Mutations in an antibody Fv directed at a DUF1801 protein

The binder covered a largely helical surface of a DUF1801 domain-containing protein from Thalassospira, where a patch of aromatic and nonpolar side chains lay among charged ones. All structures and outcomes here were predicted computationally, and none was tested by experiment.

Target sequence: MEVRGWIFELAATDPAIGKITETLKWGEPAWLTPSRSGTTIRADWKSKTAGQIAIYVNCQTDLIDRVRSHFEGILQCEGNRAIILPLDRPLPEGPVKTVLGWALTYHHDKRKR

Starting Fv: VH: QVQLQETGGGLVQPGASMKLSCKASGFTPKYYVSYWVRQRPGQGLEWVAWIGSETGSTDYNDKVKGRATITRDTSSNTAYLQMSSLTSEDTAVYYCARLAGPDVYWGQGTTVTVSS VL: DIVLTQTPLTLPVSPGQRATISCRASQSLTGGGFHLLQWYQQKPGQPPKLLVYWQSNLASGVPARFSGSGSGTDFTLTIHPVEPEDFATYFCQQIYRYSYTFGGGTKLEIK

This is the structural model for those sequences.
């Protein structure tokens, strides 16, 4: 899975992220940072609506606001926690990895501020 | 046609407070970041503070943290920057800006002069 | 905070020549080849004007003689050919981390 690969790549290249704990929540992957540098990322890889996957972030963060303000026209969001990735086209690696990195360092970045 | 207009500049004494306003007209994006950037005489650009449109999340440059507050009034499409304990180092042109996807809109700036 | 270091501080060129301005970030700005780095032009008494967004995309109305490139920590704004109206100060800005820092500026001057 490309998203999984990107999460581990980000963790290997950014010491602020630290280790990643991968788990399953009701058959769906979730990624946590035991160091508490970031917030939980989940993916919905089950195709409830054919042709897309969703990445979920914690709805208590400002991450979806940031995605919408920075990536309008590139990334689609639903509600206050979901980023929608259509599968009828290549996944936008750069924007997606940027958002994943923001999530994985969310609390680290807030503490420095 | 998007226009941002700063108001609230002028001459202030050291130790005083100021409140700057940034009113947006013709600005329709729902999701954006409002931020303030200042430029000291003969110097470069320095970000001051930002506020997000949805949750109202904020952050501040370390040089103003503790004495600056950024707020917004969505009903009037206006953002505010309030700063206290002003010194001559705060003398600058203050610009407001809005980031919405690929677009960045800037105001014309308002000048704050802190005379000693 | 991410520090952006611009070089040179002053760049004298003649109209018709090529100008190359560098911006170096203290931390990588990349999320898989995508870079939240902006370039601005500023003339005296005016607000900054967006030239390039997301490292390499020209803002609306910006002439094709401007281009942005680079990756990771090293970014470049190129102007060729330089026109008389291009003499101004240029700033890079990152919007990748919360602190939206600017480079120190590069003044493009007539030679």
């Amino acid at each position: 899975m490309e998203v999984r690969g990107w999460i581990f790549e980000l963790a290997a290249t950014d010491p602020a992220i630290g280790k990643i704990t991968e788990t399953l929540k009701w058959g769906e992957p979730a990624w946590l940072t035991p160091s508490r540098s970031g917030t939980t990322i989940r993916a919905d890889w089950k195709s409830k609506t054919a042709g897309q996957i969703a990445i979920y972030v914690n709805c208590q963060t400002d991450l979806i606001d940031r995605v919408r303000s920075h990536f309008e026209g590139i990334l689609q969001c639903e509600g206050n926690r979901a980023i929608i990735l259509p599968l009828d086209r290549p996944l936008p690696e750069g924007p997606v990895k940027t958002v994943l990195g923001w999530a994985l360092t969310y609390h680290h970045d807030k503490r420095k501020r | 046609q998007v226009q941002l207009q700063e108001t609230g500049g002028g001459l202030v004494q050291p130790g005083a407070s100021m409140k700057l306003s940034c009113k947006a007209s013709g600005f329709t994006p729902k999701y954006y970041v409002s931020y303030w950037v200042r430029q000291r005489p003969g110097q470069g650009l320095e970000w001051v503070a930002w506020i997000g449109s949805e949750t109202g999340s904020t952050d501040y440059n370390d040089k103003v943290k503790g004495r600056a507050t950024i707020t917004r009034d969505t009903s009037s499409n206006t953002a505010y920057l309030q700063m206290s304990s002003l010194t001559s180092e705060d003398t600058a042109v203050y610009y407001c800006a809005r980031l919405a996807g690929p677009d960045v809109y800037w105001g014309q700036g308002t000048t704050v002069t802190v005379s000693s | 905070d991410i520090v952006l270091t611009q070089t040179p501080l002053t760049l004298p060129v003649s109209p018709g020549q090529r100008a190359t301005i560098s911006c170096r970030a203290s931390q990588s700005l990349t999320g898989g080849g995508f870079h939240l780095l902006q370039w601005y032009q500023q003339k005296p008494g005016q607000p900054p004007k967006l030239l390039v967004y997301w490292q390499s995309n020209l803002a609306s109305g910006v002439p094709a003689r401007f281009s942005g490139s680079g990756s990771g920590t090293d970014f470049t704004l190129t102007i060729h050919p330089v026109e008389p109206e291009d003499f101004a100060t240029y700033f890079c800005q990152q919007i990748y981390r919360y602190s939206y820092t600017f480079g120190g500026g590069t003044k493009l001057e007539i030679k």

Numbering is sequential along each chain. Binder residues are marked heavy or light, and all others belong to the target. Each variant was built on, and compared with, the incumbent, the best design up to that point.

The first variant combined light Arg97Trp and Tyr98Lys in CDR-L3. The arginine had hydrogen-bonded to Thr105 and formed a salt bridge with Asp109, while the tyrosine had hydrogen-bonded to Asp62 and Arg66. The pair was expected to reduce affinity sharply, and no reliable complex emerged. Disrupting this polar network was the likely cause, though the two effects could not be separated.

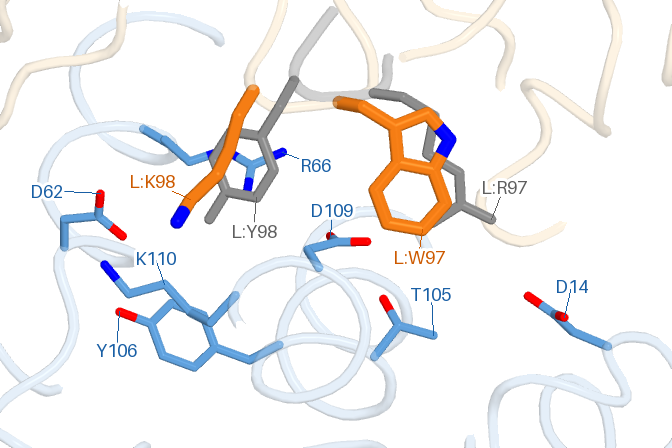
Light Arg97Trp and Tyr98Lys near target Asp62, Arg66, Thr105 and Asp109, with old side chains gray, new ones orange and target residues blue. Here and below, any dashes link polar atoms that lie close in one sampled model; only those that persist from model to model count as bonds in the text.

Heavy Leu99Lys and light Leu36Gly replaced leucines that had rested against His70 and against Phe71 and Trp102, respectively. A large reduction in affinity was expected, and the binder could not be placed with confidence. Adding a charge and removing a side chain may each have spoiled the fit to these rings.

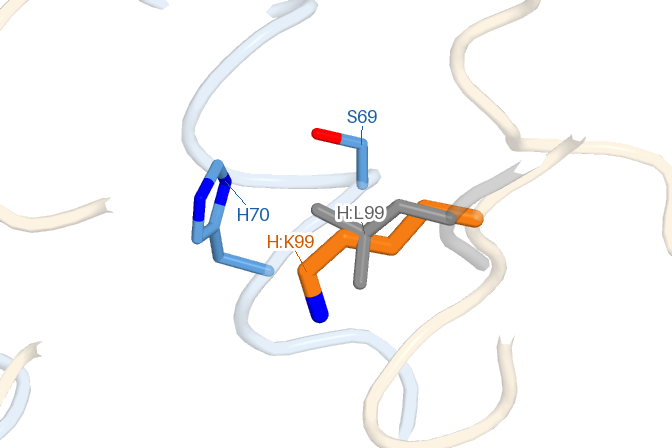
Heavy Leu99Lys with target Ser69 and His70.

Heavy Tyr31Phe and Leu99Phe altered residues lying against Arg68 and His70, respectively. Affinity was expected to stay about the same. Each phenylalanine kept its predecessor's partner, suggesting that the tyrosine hydroxyl was dispensable and that a larger nonpolar group could fit beside His70.

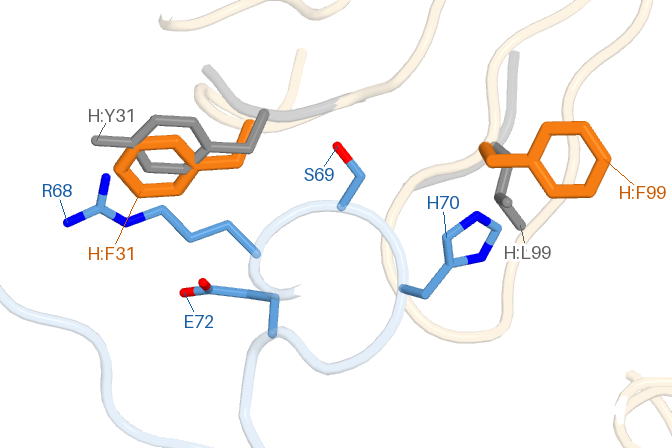
Heavy Tyr31Phe and Leu99Phe with target Arg68, Ser69, His70 and Glu72.

Heavy Pro102Ile changed a CDR-H3 residue that only grazed Glu72. No appreciable change in affinity was expected. The isoleucine made no lasting contact with the target, consistent with a peripheral position.

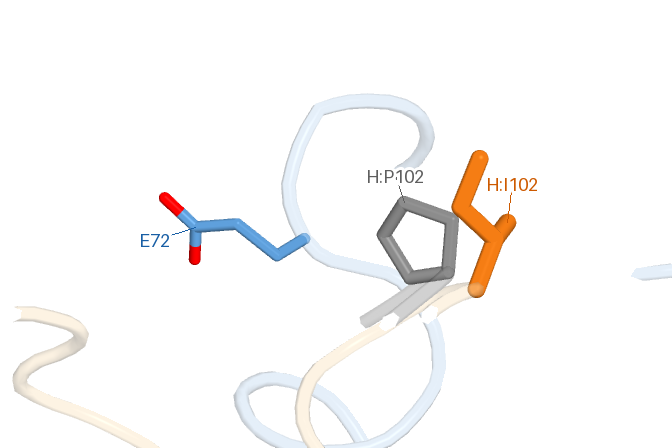
Heavy Pro102Ile with target Glu72.

Light Phe34Trp was paired with light Ser99His. The phenylalanine had lain against Phe71, Gly94 and Pro95, whereas the serine had no stable partner. The variant was expected to leave affinity essentially unchanged. The tryptophan kept Gly94 and Pro95 but lost Phe71, and the histidine reached Arg113, so loss and gain may have balanced.

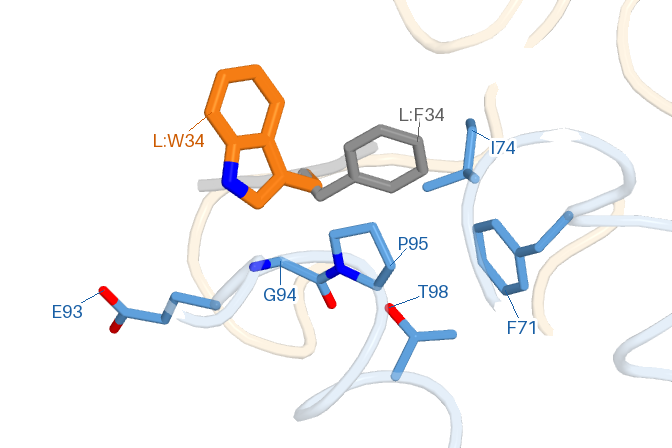
Light Phe34Trp with target Phe71, Gly94 and Pro95.

Heavy Glu54Arg reversed a CDR-H2 charge that sat against the similarly charged Asp65. Expected affinity hardly moved. The arginine formed a salt bridge with Asp65 and a hydrogen bond to Asn80, but it also approached Arg68, probably exchanging one repulsion for another.

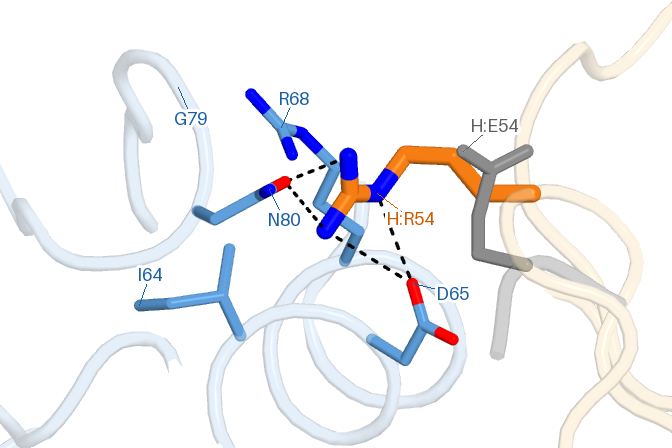
Heavy Glu54Arg with target Asp65, Arg68 and Asn80.

Heavy Glu54Arg was then combined with heavy Leu99Glu, changing both the acid beside Asp65 and the leucine against His70. This was expected to reduce affinity greatly, and it gave no dependable binding geometry. Because Glu54Arg alone had been neutral, the new glutamate was the likelier culprit, perhaps because burying a charge beside His70 was costly.

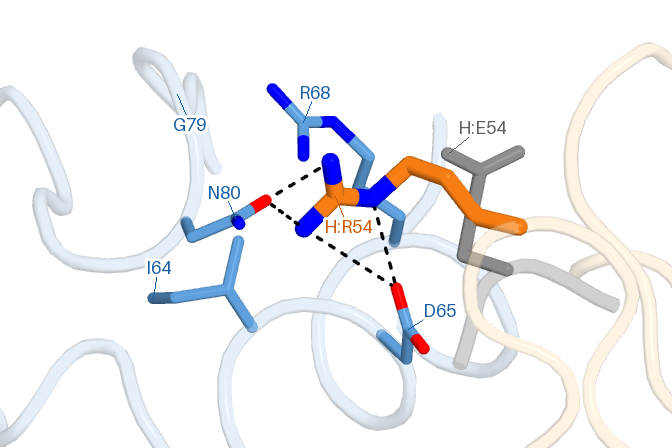
Heavy Glu54Arg with target Asp65, Arg68 and Asn80.

Light Gly32Ser added a small side chain where CDR-L1 brushed Glu93, Gly94 and Lys97. It was expected to enhance affinity, and the variant became the incumbent. The serine itself only skimmed Glu93 and Lys97, but light Tyr96 gained contact with Trp102 and light Tyr98 with Lys110. The benefit may have been indirect, since serine restricts a loop more than glycine does.

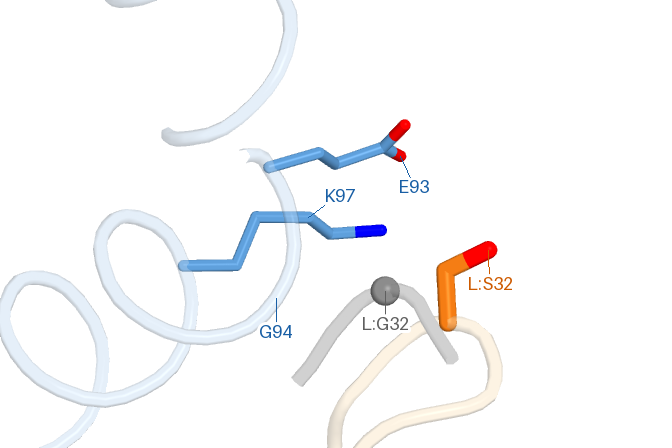
Light Gly32Ser with target Glu93, Gly94 and Lys97.

Heavy Gly101Ala was tested with light Tyr98Met. The glycine had made a backbone hydrogen bond with Ser69, and the tyrosine had hydrogen-bonded to Asp62 and Arg66 while also touching Asp109 and Lys110. The combination was expected to reduce affinity. The alanine kept the backbone bond and reached His70, but the methionine lost the tyrosine's hydrogen bonds, and light Tyr96 lost its backbone bond to Arg66. The missing hydroxyl was a plausible cause, although neither mutation was tested alone.

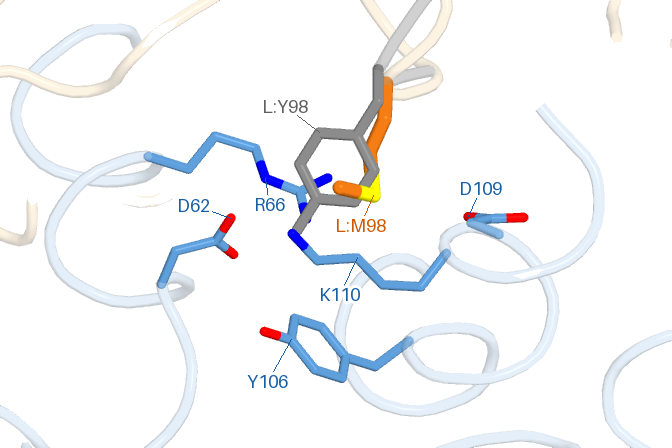
Light Tyr98Met with target Asp62, Arg66, Asp109 and Lys110.

Heavy Ser57Arg and light Ile95Asp replaced a serine hydrogen-bonded to Asp62 and an isoleucine in contact with His70. Expected affinity fell steeply, and no convincing complex was obtained. The arginine may have been too bulky, or the aspartate too polar for the surroundings of His70.

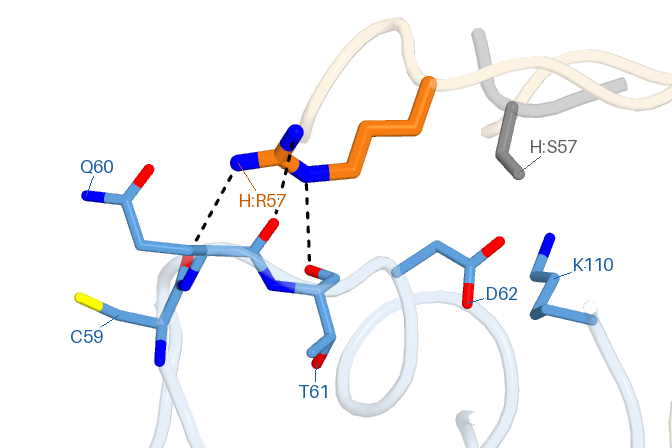
Heavy Ser57Arg with target Asp62 and Lys110.

Heavy Val33Ile enlarged a residue at the margin of Ser69 and His70. Little change in affinity was expected. The isoleucine settled against Ser69, as did heavy Tyr32 through a backbone hydrogen bond, but heavy Glu54 lost a backbone bond to Asp65, possibly cancelling the gain.

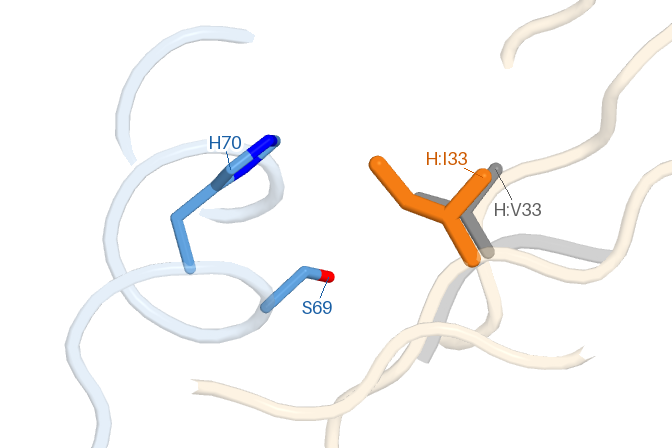
Heavy Val33Ile with target Ser69 and His70.

Heavy Tyr31Arg replaced the ring lying against Arg68. The mutation was expected to reduce affinity, so the incumbent stood. The new arginine still touched Arg68, bringing like charges together, and heavy Ser57 lost its hydrogen bond to Asp62. Either could have contributed.

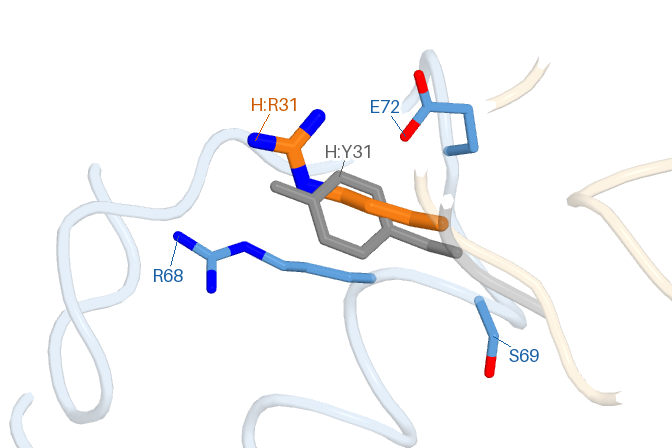
Heavy Tyr31Arg with target Arg68, Ser69 and Glu72.

Heavy Tyr31Leu put an aliphatic side chain in place of the same ring beside Arg68. Here affinity was expected to hold roughly steady. The leucine had no persistent target contact, suggesting that touching Arg68 was not essential. The heavy Ser57 bond to Asp62 was again lost, so that loss alone probably did not explain the arginine result.

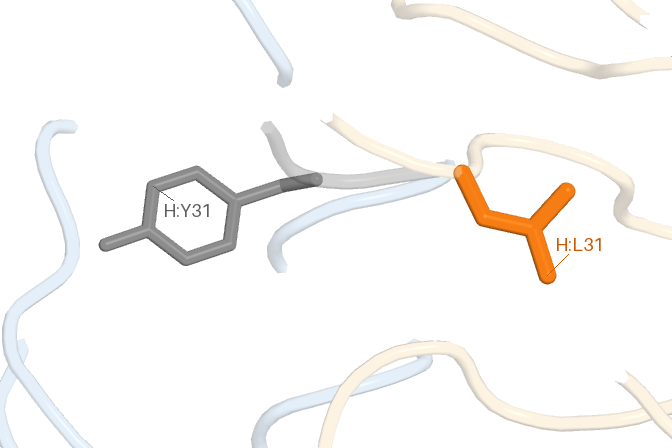
Heavy Tyr31Leu, with the old binder overlaid on the new pose and no target residue near enough to draw.

Heavy Tyr31Arg, at the Arg68 contact, was next joined by light Leu29Asn, at a CDR-L1 position with no steady target partner. Together they were expected to enhance affinity, and both passed into the new incumbent. The arginine remained beside Arg68, and the asparagine made no regular contact. New backbone hydrogen bonds linked light Gly31 to Lys97, heavy Tyr32 to Ser69 and heavy Thr58 to Arg113, while light Tyr96 lost its bond to Arg66. Since Tyr31Arg alone had been unfavorable, the gain appeared to depend on Leu29Asn, perhaps through a change in loop shape.

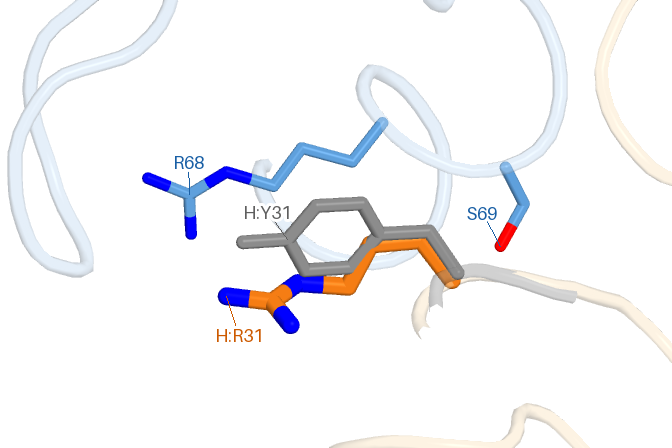
Heavy Tyr31Arg with target Arg68 and Ser69.

Heavy Thr55Ser and Asp59Met altered CDR-H2, where the threonine had hydrogen-bonded to Asp65 and the aspartate had formed a salt bridge with Arg113. An enhancement of affinity was expected, and this variant took over as incumbent. The serine preserved the bonds to Asp65 and also touched Asp62, while the methionine lay along Lys110 and Arg113. Contact with the aliphatic stems of these basic residues may have offset the lost salt bridge, but neither mutation could be credited alone.

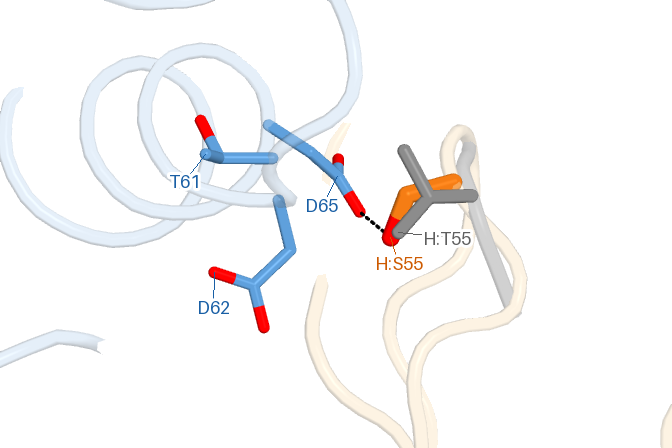
Heavy Thr55Ser with target Thr61, Asp62 and Asp65.

Heavy Val33Met lengthened the side chain at the edge of Ser69 and His70. It was expected to make little difference to affinity. Heavy Ser53 gained a hydrogen bond to Asp65, but the methionine stayed as marginal as the valine, so extra length seemed to add little.

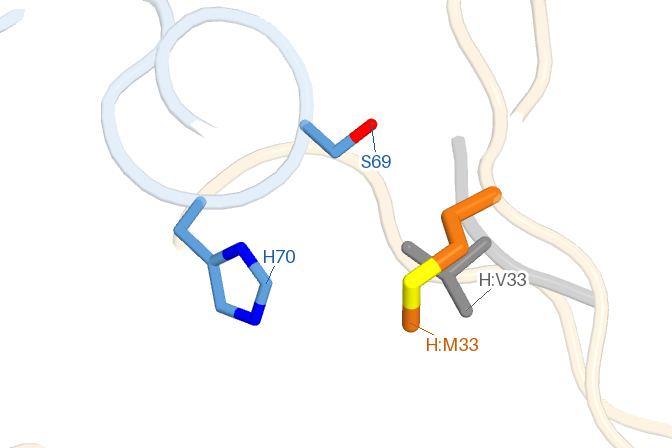
Heavy Val33Met with target Ser69 and His70.

Light Leu36Trp and Tyr100Gln changed a leucine against Phe71 and a tyrosine by then only lightly touching His70. A severe reduction in affinity was expected, and the binding mode became uncertain. The tryptophan may have crowded the aromatic patch, or the tyrosine ring may have supported neighboring loops.

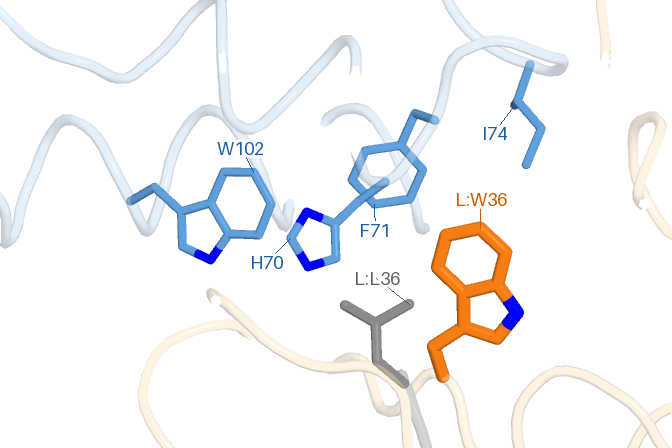
Light Leu36Trp with target His70, Phe71, Ile74 and Trp102.

The best design overall carried heavy Tyr31Arg, Thr55Ser and Asp59Met with light Leu29Asn and Gly32Ser. It was expected to enhance affinity greatly over the starting Fv, although confidence in its modelled interface was only moderate.

Final Fv: VH: QVQLQETGGGLVQPGASMKLSCKASGFTPKRYVSYWVRQRPGQGLEWVAWIGSESGSTMYNDKVKGRATITRDTSSNTAYLQMSSLTSEDTAVYYCARLAGPDVYWGQGTTVTVSS VL: DIVLTQTPLTLPVSPGQRATISCRASQSNTGSGFHLLQWYQQKPGQPPKLLVYWQSNLASGVPARFSGSGSGTDFTLTIHPVEPEDFATYFCQQIYRYSYTFGGGTKLEIK

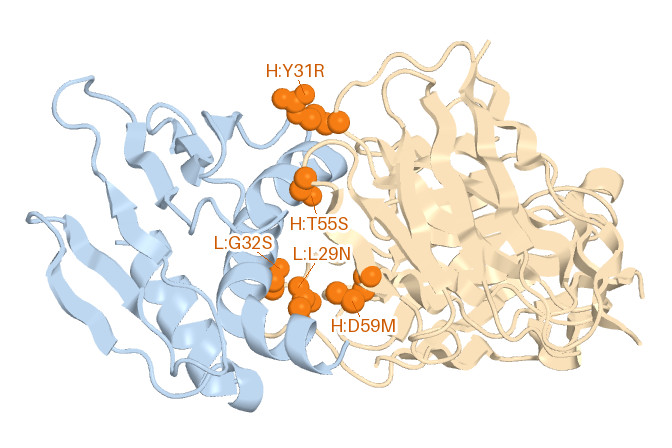
The final complex, with the target pale blue, the binder pale orange and the side chains that differ from the start as orange spheres.

The predictions favored nonpolar side chains around target His70, Phe71 and Ile74, supplied by heavy Leu99 and light Phe34, Leu36, Trp54 and Ile95. Beside this patch they favored light Arg97 bonding to Thr105 and Asp14, light Tyr98 bonding to Asp62 and Arg66, and a backbone bond from heavy Gly101 to Ser69. Small hydroxyl residues at heavy 55 and 57 suited Asp65 and Asp62, and methionine at heavy 59, introduced alongside heavy Ser55, suited Lys110 and Arg113. In CDR-L1, light Ser32 and Asn29 appeared to help indirectly, whereas heavy 33, 54 and 102 tolerated the mutations tried singly without gain.

The predictions argued against charge at heavy 99 or light 95, drastic size changes at light 36, and loss of the light Tyr98 hydrogen bonds, although all of this evidence came from paired mutations. They also disfavored arginine at heavy 31, beside target Arg68, unless light Asn29 accompanied it.